The binder covers a largely hydrophobic surface of orotate phosphoribosyltransferase from Flavobacteriia, where a methionine-rich helix lies beside an exposed loop and nonpolar strand residues, with lysines around the rim.

Target: MNLESRTVQTQKTPQQLFEFLTQVENYKQLMPDDTKFETHDDDKFLFGLKGMPEIKLGLQESVPFTNVTLGSTSDKLAFTLSCDIEQVANGSQAQLIFNGDFNAMMTMMIKSPIKKFLEQLASGLEKL

Starting binder, a nanobody: EVQLVESGGGLVQAGGSLRLSCAASGFTFTSYIMGWYRQAPGKQRVVVASIFGTGNTYYPDSVKGRFTISRDNAKNTVYLQMNSLKPEDTAVYYCAKLNPFEPGDYEHWGQGTQVTVSS

The predicted pose of the binder on its target:
């Protein structure tokens, strides 16, 4: 399963956006106000959107100023959330990408909610 | 201990309706996707409806427009309204709790309730 947000622009430079997204506490700002959010080990966080399953993410290998990648904290689950960053005239252009291995049934069930979540995050990036 | 108890199954003629209920306990109900699955003899268990704590729903094409899942978060209860029933809907129906981002979480099932649709 591979899902992408719309592409958005922010006034942050690629370096500023990269540094923002590699500090896991900053993801709280991109979430709705009533979201459960906890950080762990400086590089991991969990969040729970109201009425949604809890998700745990950890910072993974990233490419400075062009890509930030978060992934599952479990070896048994293969999913990632990443942000591609590109310089534009007045800041950065960004796109969020969700990639994960789920069976066909689970993919059908979660595809729409994950796409909605990506668009929420993208809207948050746009407001930076 | 997680408990999921299905009820409301039975024998019904084609074109008829049934409403299934699932009483849930032993977990934070609103933190999980709730689902109805069915298993016909000799076939794999498949999803027929799912519902998030937000109330958002999913249906496969085979039941879309005929089946409606709902949940009462105050009563920890999930319902499946089945309308315009067909003989192909004959199966054991199971209630499940799901979190696709946790290992093994779609392994909690109720005992099931039999639905038989006669022509």
């Amino acid at each position: 399963m591979n899902l992408e947000s719309r592409t958005v622009q922010t006034q942050k430079t690629p370096q500023q956006l990269f540094e923002f997204l590699t500090q896991v506490e900053n993801y709280k700002q991109l979430m709705p106000d009533d979201t459960k959010f906890e950080t762990h080990d400086d590089d991991k966080f969990l969040f729970g959107l109201k009425g949604m399953p809890e998700i745990k993410l950890g910072l993974q290998e990233s490419v400075p100023f062009t890509n930030v990648t978060l992934g599952s904290t479990s070896d048994k689950l293969a999913f990632t959330l990443s942000c591609d960053i590109e310089q534009v005239a007045n800041g950065s252009q960004a796109q969020l990408i969700f990639n994960g291995d789920f069976n066909a049934m689970m993919t059908m069930m979660i595809k729409s909610p994950i796409k909605k979540f990506l668009e929420q995050l993208a809207s948050g990036l746009e407001k930076l | 201990e997680v408990q999921l108890v299905e009820s409301g199954g039975g024998l019904v003629q084609a074109g008829g309706s049934l409403r299934l209920s699932c009483a849930a306990s032993g977990f934070t109900f609103t933190s999980y996707i709730m689902g109805w699955y069915r298993q016909a003899p000799g076939k794999q268990r498949v999803v027929v409806a799912s519902i998030f704590g937000t109330g958002n729903t999913y249906y496969p094409d085979s039941v879309k427009g005929r089946f409606t899942i709902s949940r009462d978060n105050a009563k920890n209860t999930v319902y499946l309204q089945m309308n315009s029933l067909k003989p192909e809907d004959t199966a054991v129906y199971y209630c499940a709790k799901l979190n696709p981002f946790e290992p093994g979480d779609y392994e909690h099932w109720g005992q099931g309730t039999q639905v038989t649709v006669s022509s």

Nanobody numbering runs sequentially along the chain. All structures and binding effects here come from computation, not experiment. The starting binder is our first lead, and mutations carry forward only when a design replaces the current lead.

## Design 1

Problem: Binder Thr54 makes a backbone hydrogen bond with target Gly51. In CDR3, Asn99 bonds to the backbone of target Glu54, and Pro100 rests against target Pro53, Phe102 and Met106. After T54N, N99V and P100W, is predicted binding up, down or flat?

Solution: Far down, and no reliable pose emerges. Valine cannot make asparagine's side-chain hydrogen bond, and tryptophan may crowd the proline's site, but the effects cannot be separated.

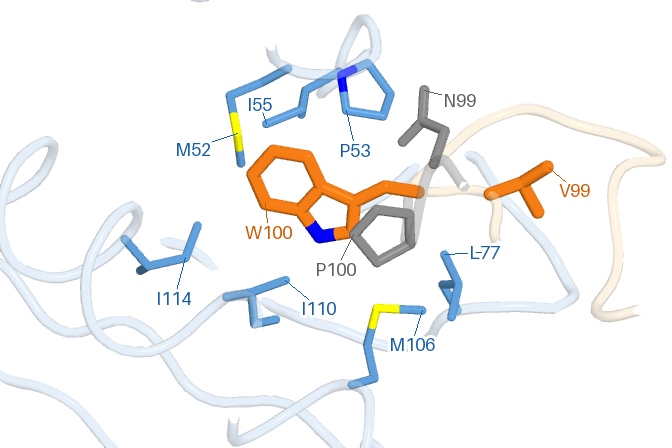
P100W and N99V near target Pro53 and Met106, with old side chains gray, new ones orange and target residues blue. Throughout, dashed lines are the polar contacts of just the one model drawn; the text goes by what most predictions agree on, which may be fewer bonds.

## Design 2

Problem: Binder Leu98 has no steady contact, while Phe101 sits among target Pro53, Ile55, Phe79, Phe102 and Ile110. A colleague expects L98F with F101L to weaken binding. Do you agree?

Solution: The prediction agrees emphatically, and the binder cannot be placed with confidence. Leucine may underfill the hydrophobic pocket that holds the ring.

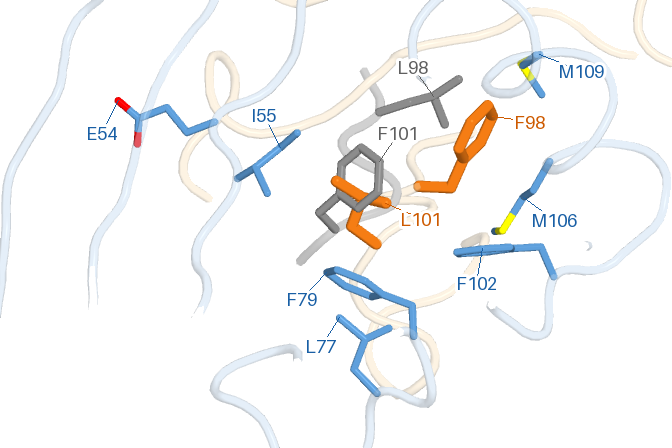
F101L and L98F near target Ile55, Phe79 and Met106.

## Design 3

Problem: Binder Pro100 and Phe101 both press against target Pro53 and Phe102. Which way do P100F and F101Y shift affinity?

Solution: Downward; predicted affinity drops steeply, with no dependable pose. Losing proline may loosen the turn that presents the neighboring ring.

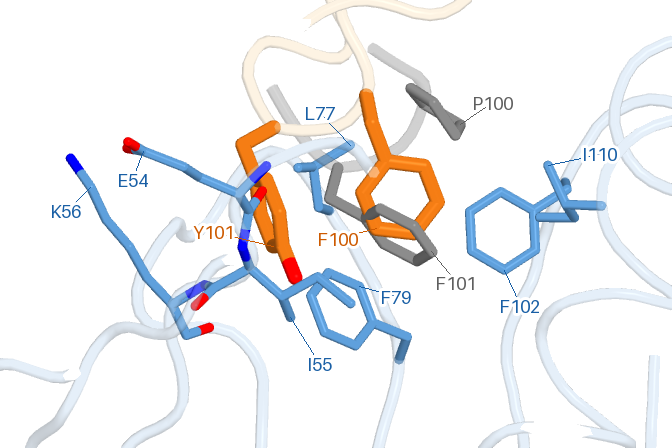
P100F and F101Y, overlaid on the earlier pose, near target Ile55, Phe79 and Phe102.

## Design 4

Problem: Binder Thr30 grazes target Gly51 and Met52, and Phe101 fills the pocket. With T30L and F101Y, does binding go up, down or stay flat?

Solution: Down, in the prediction, and the pose is uncertain. Burying tyrosine's hydroxyl could be costly in this setting, though T30L may contribute.

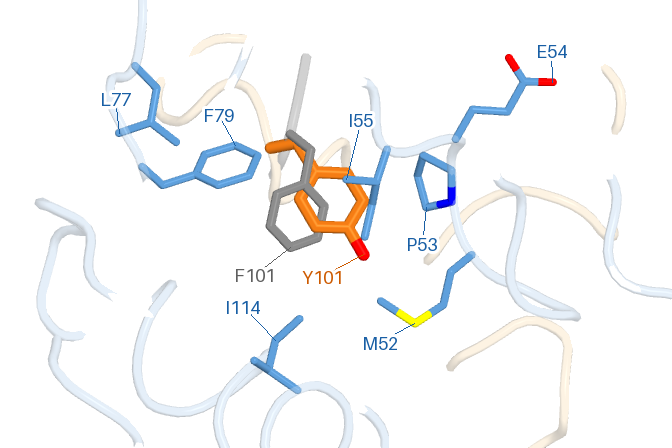
F101Y near target Pro53, Ile55 and Phe79.

## Design 5

Problem: Binder Phe52 lies against target Met52, Pro53 and Pro113, binder Thr54 holds target Gly51, and binder Phe101 occupies the pocket. Is my colleague right that F52S, T54Y and F101Y together bind more poorly?

Solution: No, predicted binding is far stronger, and this becomes the current lead. Binder Tyr54 hydrogen-bonds to the backbone of target Lys50 and covers target Gly51, Met52 and Pro113. Binder Ser52 only brushes target Met109, while Tyr101 stays in the pocket. Since F101Y also appears in losing designs, the gain plausibly comes from CDR2, where one ring takes over some of the other's partners.

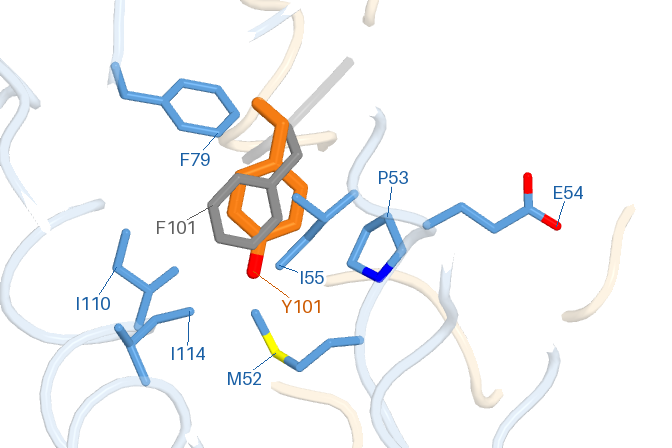
F101Y near target Pro53, Glu54, Ile55 and Phe79.

## Design 6

Problem: Binder Ser52 skims target Met109, binder Gly53 bonds backbone to backbone with target Gly51, and binder Glu102 just reaches target Lys56 and Ser74. Predict how S52K, G53S and E102D move affinity.

Solution: Sharply downward in the model, without a trustworthy pose. Glycine may permit a close backbone approach that serine hinders, and lysine puts charge beside a nonpolar surface.

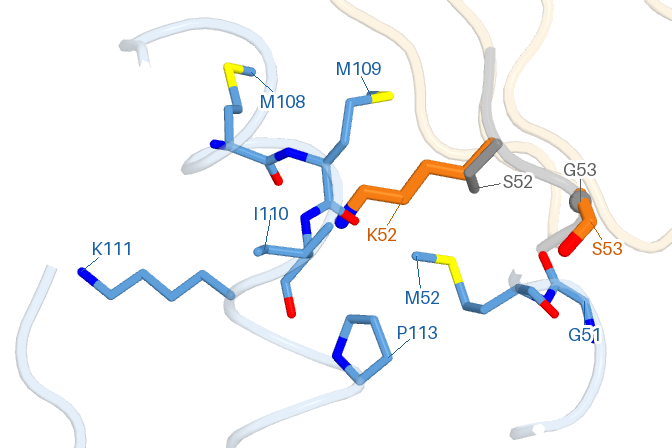
S52K and G53S, overlaid on the earlier pose, near target Gly51, Met52 and Met109.

## Design 7

Problem: Binder Asn56 lightly meets target Met108 and Met109, while binder Tyr58 leans on target Met105 and Met108. Up, down or flat after N56W and Y58I?

Solution: Predicted binding is far down, and placement is unreliable. Aromatic rings pair well with methionine, so losing the tyrosine is one plausible cause; tryptophan's bulk is another.

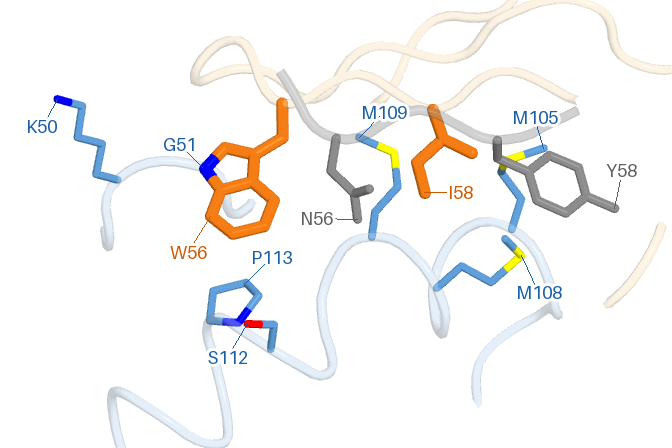
Y58I and N56W near target Met105, Met108 and Met109.

## Design 8

Problem: Binder Pro100 contacts target Pro53, Met106 and Ile110, and binder Pro103 contacts target Lys76 and Leu77. My colleague thinks P100S with P103Y weakens binding. What is your view?

Solution: Your answer should be yes: the computed loss is large, with no settled pose. Removing both prolines probably makes CDR3 harder to hold in shape.

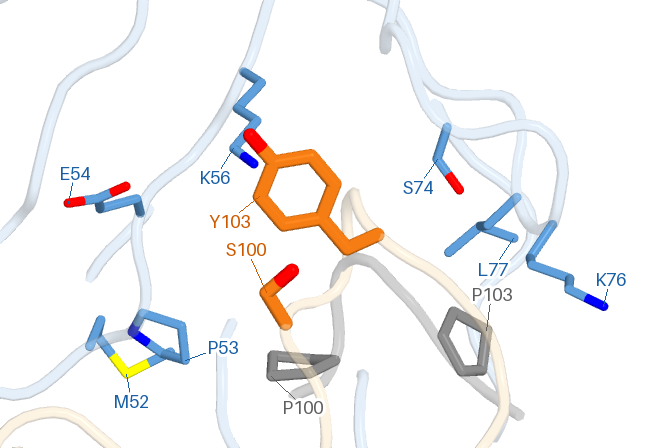
P100S and P103Y, overlaid on the earlier pose, near target Pro53, Lys76 and Leu77.

## Design 9

Problem: Binder Ser31 skirts the target loop from Gly51 to Pro53, and binder Asp105 scarcely reaches target Lys76. Where do S31L and D105Q send affinity?

Solution: Far downward, by prediction, and no convincing pose remains. Lost attraction to the lysine could matter, but such faint contacts do not explain the size of the drop.

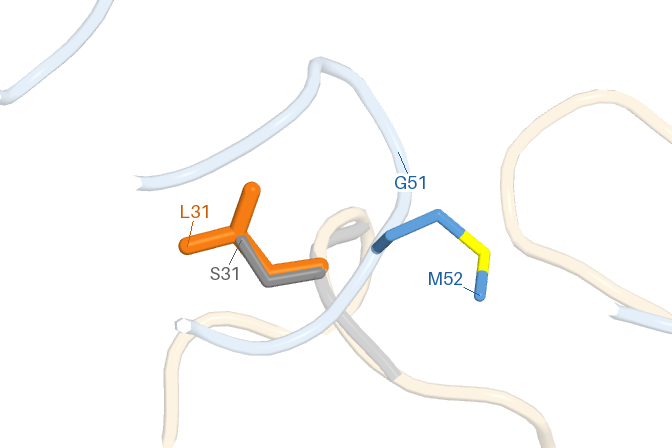
S31L, overlaid on the earlier pose, near target Gly51 and Met52.

## Design 10

Problem: Binder Tyr54 bonds to target Lys50 and spreads over its loop, while binder Asn56 grazes target Met108 and Met109. Is binding up, down or flat after Y54T and N56S?

Solution: Up, in the model, making this the current lead. Binder Thr54 rests on target Lys50, binder Ser56 brushes target Met109, and binder Ile33 gains target Met52. Smaller side chains may let the loops settle better; the tyrosine is evidently dispensable here.

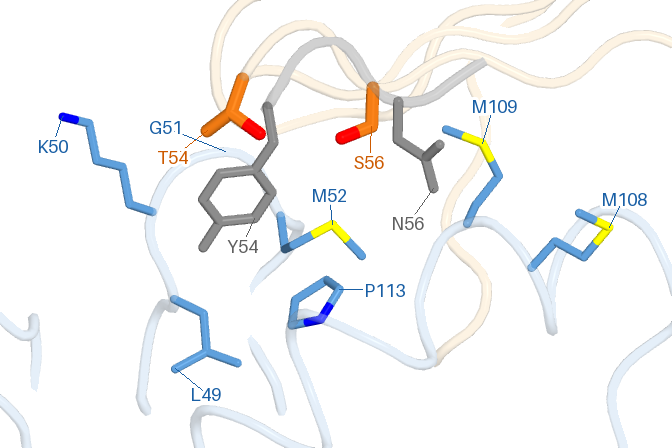
Y54T and N56S near target Lys50, Gly51 and Met109.

## Design 11

Problem: Binder Ser52 hardly meets target Gly51 and Met109, and binder Tyr101 lies against target Pro53, Ile55 and Phe79. Does S52L with Y101F bind more poorly, as my colleague suspects?

Solution: No, it is predicted to bind more strongly and becomes the current lead. Binder Leu52 and Ser50 now engage target Met109, and binder Phe101 adds target Met52, Phe102 and Ile110. Better nonpolar packing at both sites probably helps, though neither mutation is tested alone.

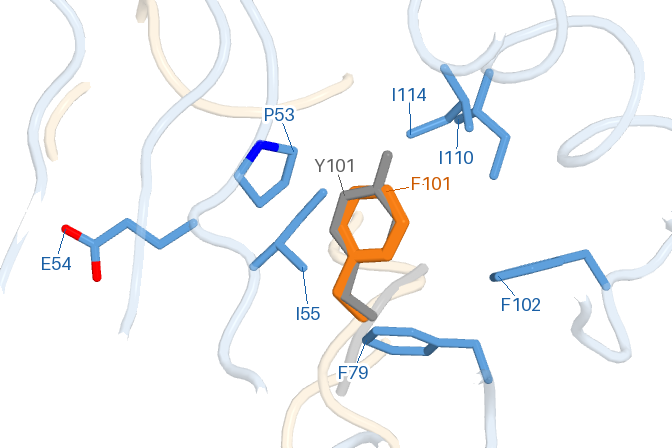
Y101F near target Ile55, Phe79, Phe102 and Ile110.

## Design 12

Problem: Binder Ile51 only skims target Met109, while binder Phe101 nestles in the pocket around target Ile55 and Phe79. Predict the effect of I51M and F101A on affinity.

Solution: Computed affinity falls steeply. Binder Met51 remains peripheral, and Ala101 merely grazes target Ser74, Lys76 and Leu77. The salt bridge from binder Glu102 moves from target Lys56 to Lys76. An emptied pocket is the likeliest cause.

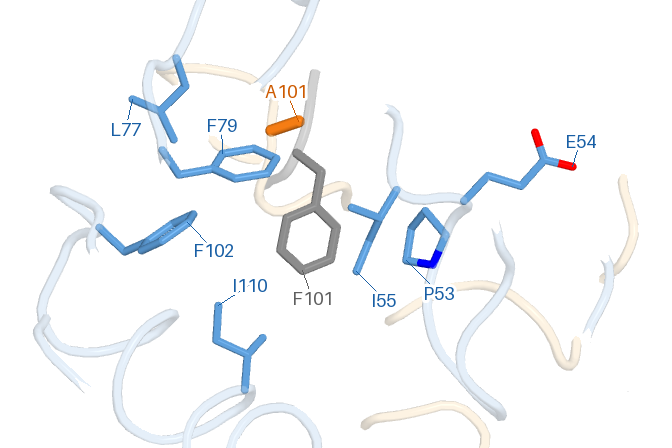
F101A near target Ile55, Phe79 and Phe102.

## Design 13

Problem: Binder Thr30 lies at the fringe of target Gly51 and Met52, and binder Ile33 rests on target Met106. Up, down or flat with T30L and I33L?

Solution: Far down, in the prediction. Binder Leu30 reaches target Gly51 and binder Leu33 keeps target Met106, but binder Tyr106 loses its hydrogen bond to target Asn103, and binder Pro100 leaves target Phe102. Reshaping CDR1 may displace CDR3.

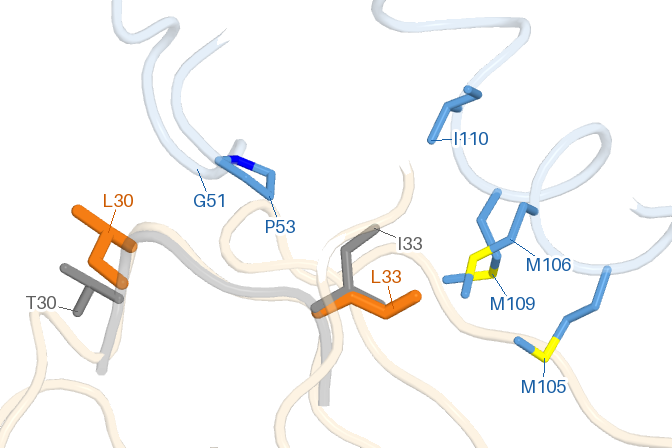
I33L and T30L near target Gly51, Met106 and Met109.

## Design 14

Problem: Binder Thr54 touches target Lys50, and binder Pro100 fits against target Phe102 and Met106. My colleague expects weaker binding from T54H and P100Y. Would you?

Solution: Yes, the model gives much weaker binding and no credible pose. Every replacement of Pro100 has accompanied a large loss, suggesting a need for its compact, rigid ring, although other mutations always come with it.

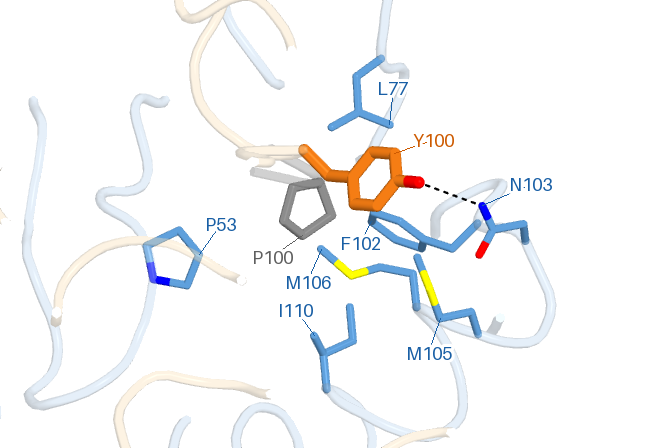
P100Y near target Phe102, Asn103 and Met106.

## Design 15

Problem: Binder Ser31 brushes target Gly51 through Pro53, and binder Tyr106 hydrogen-bonds to target Asn103. In which direction do S31M and Y106F shift affinity?

Solution: Downward; affinity is expected to drop. Binder Met31 makes only glancing contacts, and Phe106 has no steady partner. Losing the hydroxyl and its hydrogen bond is the probable reason.

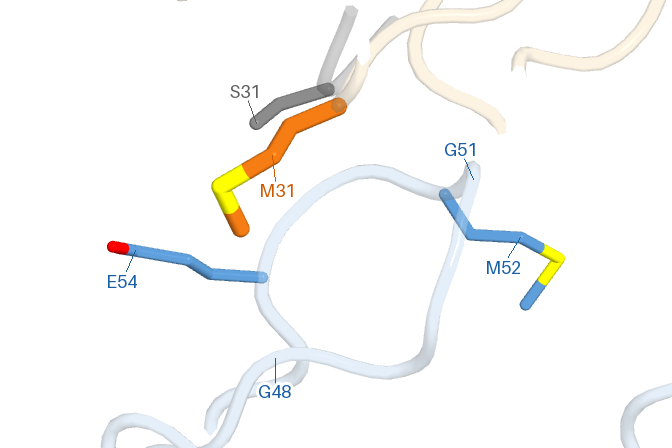
S31M near target Gly48, Gly51, Met52 and Glu54.

## Design 16

Problem: Binder Ser50 sits against target Met109, which binder Ile51 just reaches. After S50F and I51L, is binding up, down or flat?

Solution: Predicted binding is far down. Binder Phe50 spans target Met105, Met106 and Met109, while Leu51 stays marginal. Backbone-directed hydrogen bonds form elsewhere, but binder Tyr32, Thr54 and Leu98 lose target Pro53, Lys50 and Met106, respectively. The bulky ring may lever the binder into a poorer fit.

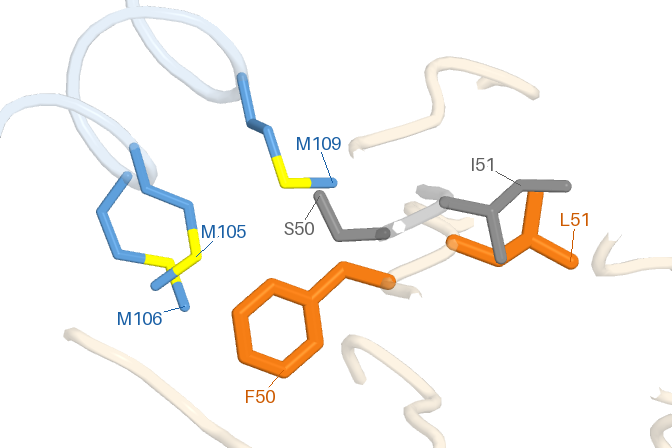
S50F and I51L near target Met105, Met106 and Met109.

## Design 17

Problem: Binder Leu52 presses on target Met109, and binder Phe101 reaches target Phe102 and Ile110 within the pocket. Is my colleague right that L52V with F101Y binds more poorly than the current lead?

Solution: Yes, far more poorly by prediction. Binder Val52 touches target Met52 and Met109, but binder Tyr101 gives up target Met52, Phe102 and Ile110 while gaining Glu54. The hydrogen bond to target Asn103 also disappears. The hydroxyl may keep the ring from seating fully, a cost that other changes could have outweighed in design 5.

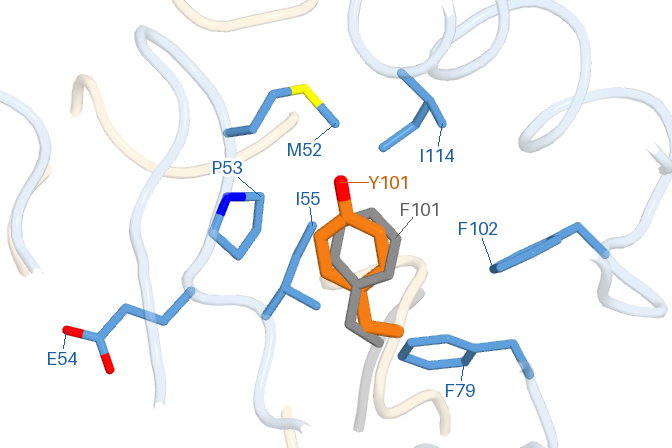
F101Y near target Glu54, Ile55, Phe79 and Phe102.

## What the predictions favor

The best design overall is design 11. It differs from the start by F52L and N56S and is predicted to bind far more strongly.

Final binder: EVQLVESGGGLVQAGGSLRLSCAASGFTFTSYIMGWYRQAPGKQRVVVASILGTGSTYYPDSVKGRFTISRDNAKNTVYLQMNSLKPEDTAVYYCAKLNPFEPGDYEHWGQGTQVTVSS

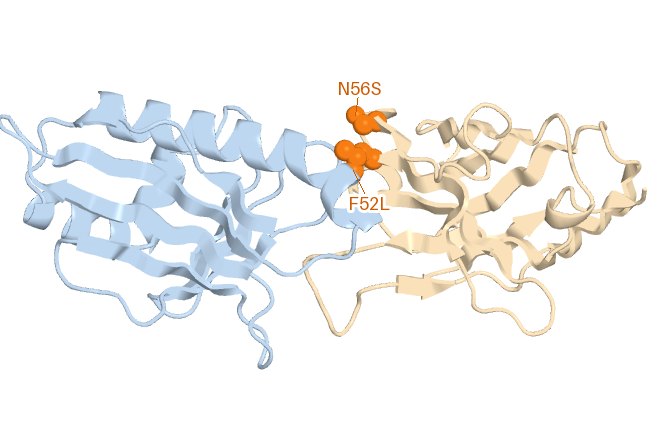
The final complex, with the target pale blue, the binder pale orange and the side chains changed by F52L and N56S as orange spheres.

The predictions favor a CDR3 anchored by Phe101 in the hydrophobic pocket formed by target Pro53, Ile55, Phe79, Phe102 and Ile110, with a rigid binder Pro100 beside it. Along the target's methionine-rich helix, they favor binder Ile33, a small Ser50, an aliphatic Leu52, a small Ser56 and an aromatic Tyr58. At the rim, the favored binder keeps Gly53 for its backbone bond to target Gly51, Glu102 for a salt bridge to target Lys56, and Tyr106 for a hydrogen bond to target Asn103.

They disfavor designs that shrink binder position 101, replace the CDR3 prolines, enlarge positions 30, 31 or 50, or remove the hydroxyl at 106. Tyrosine at 101 is tolerated in some settings but appears second to phenylalanine. Because every design changes several residues, each of these preferences remains an inference.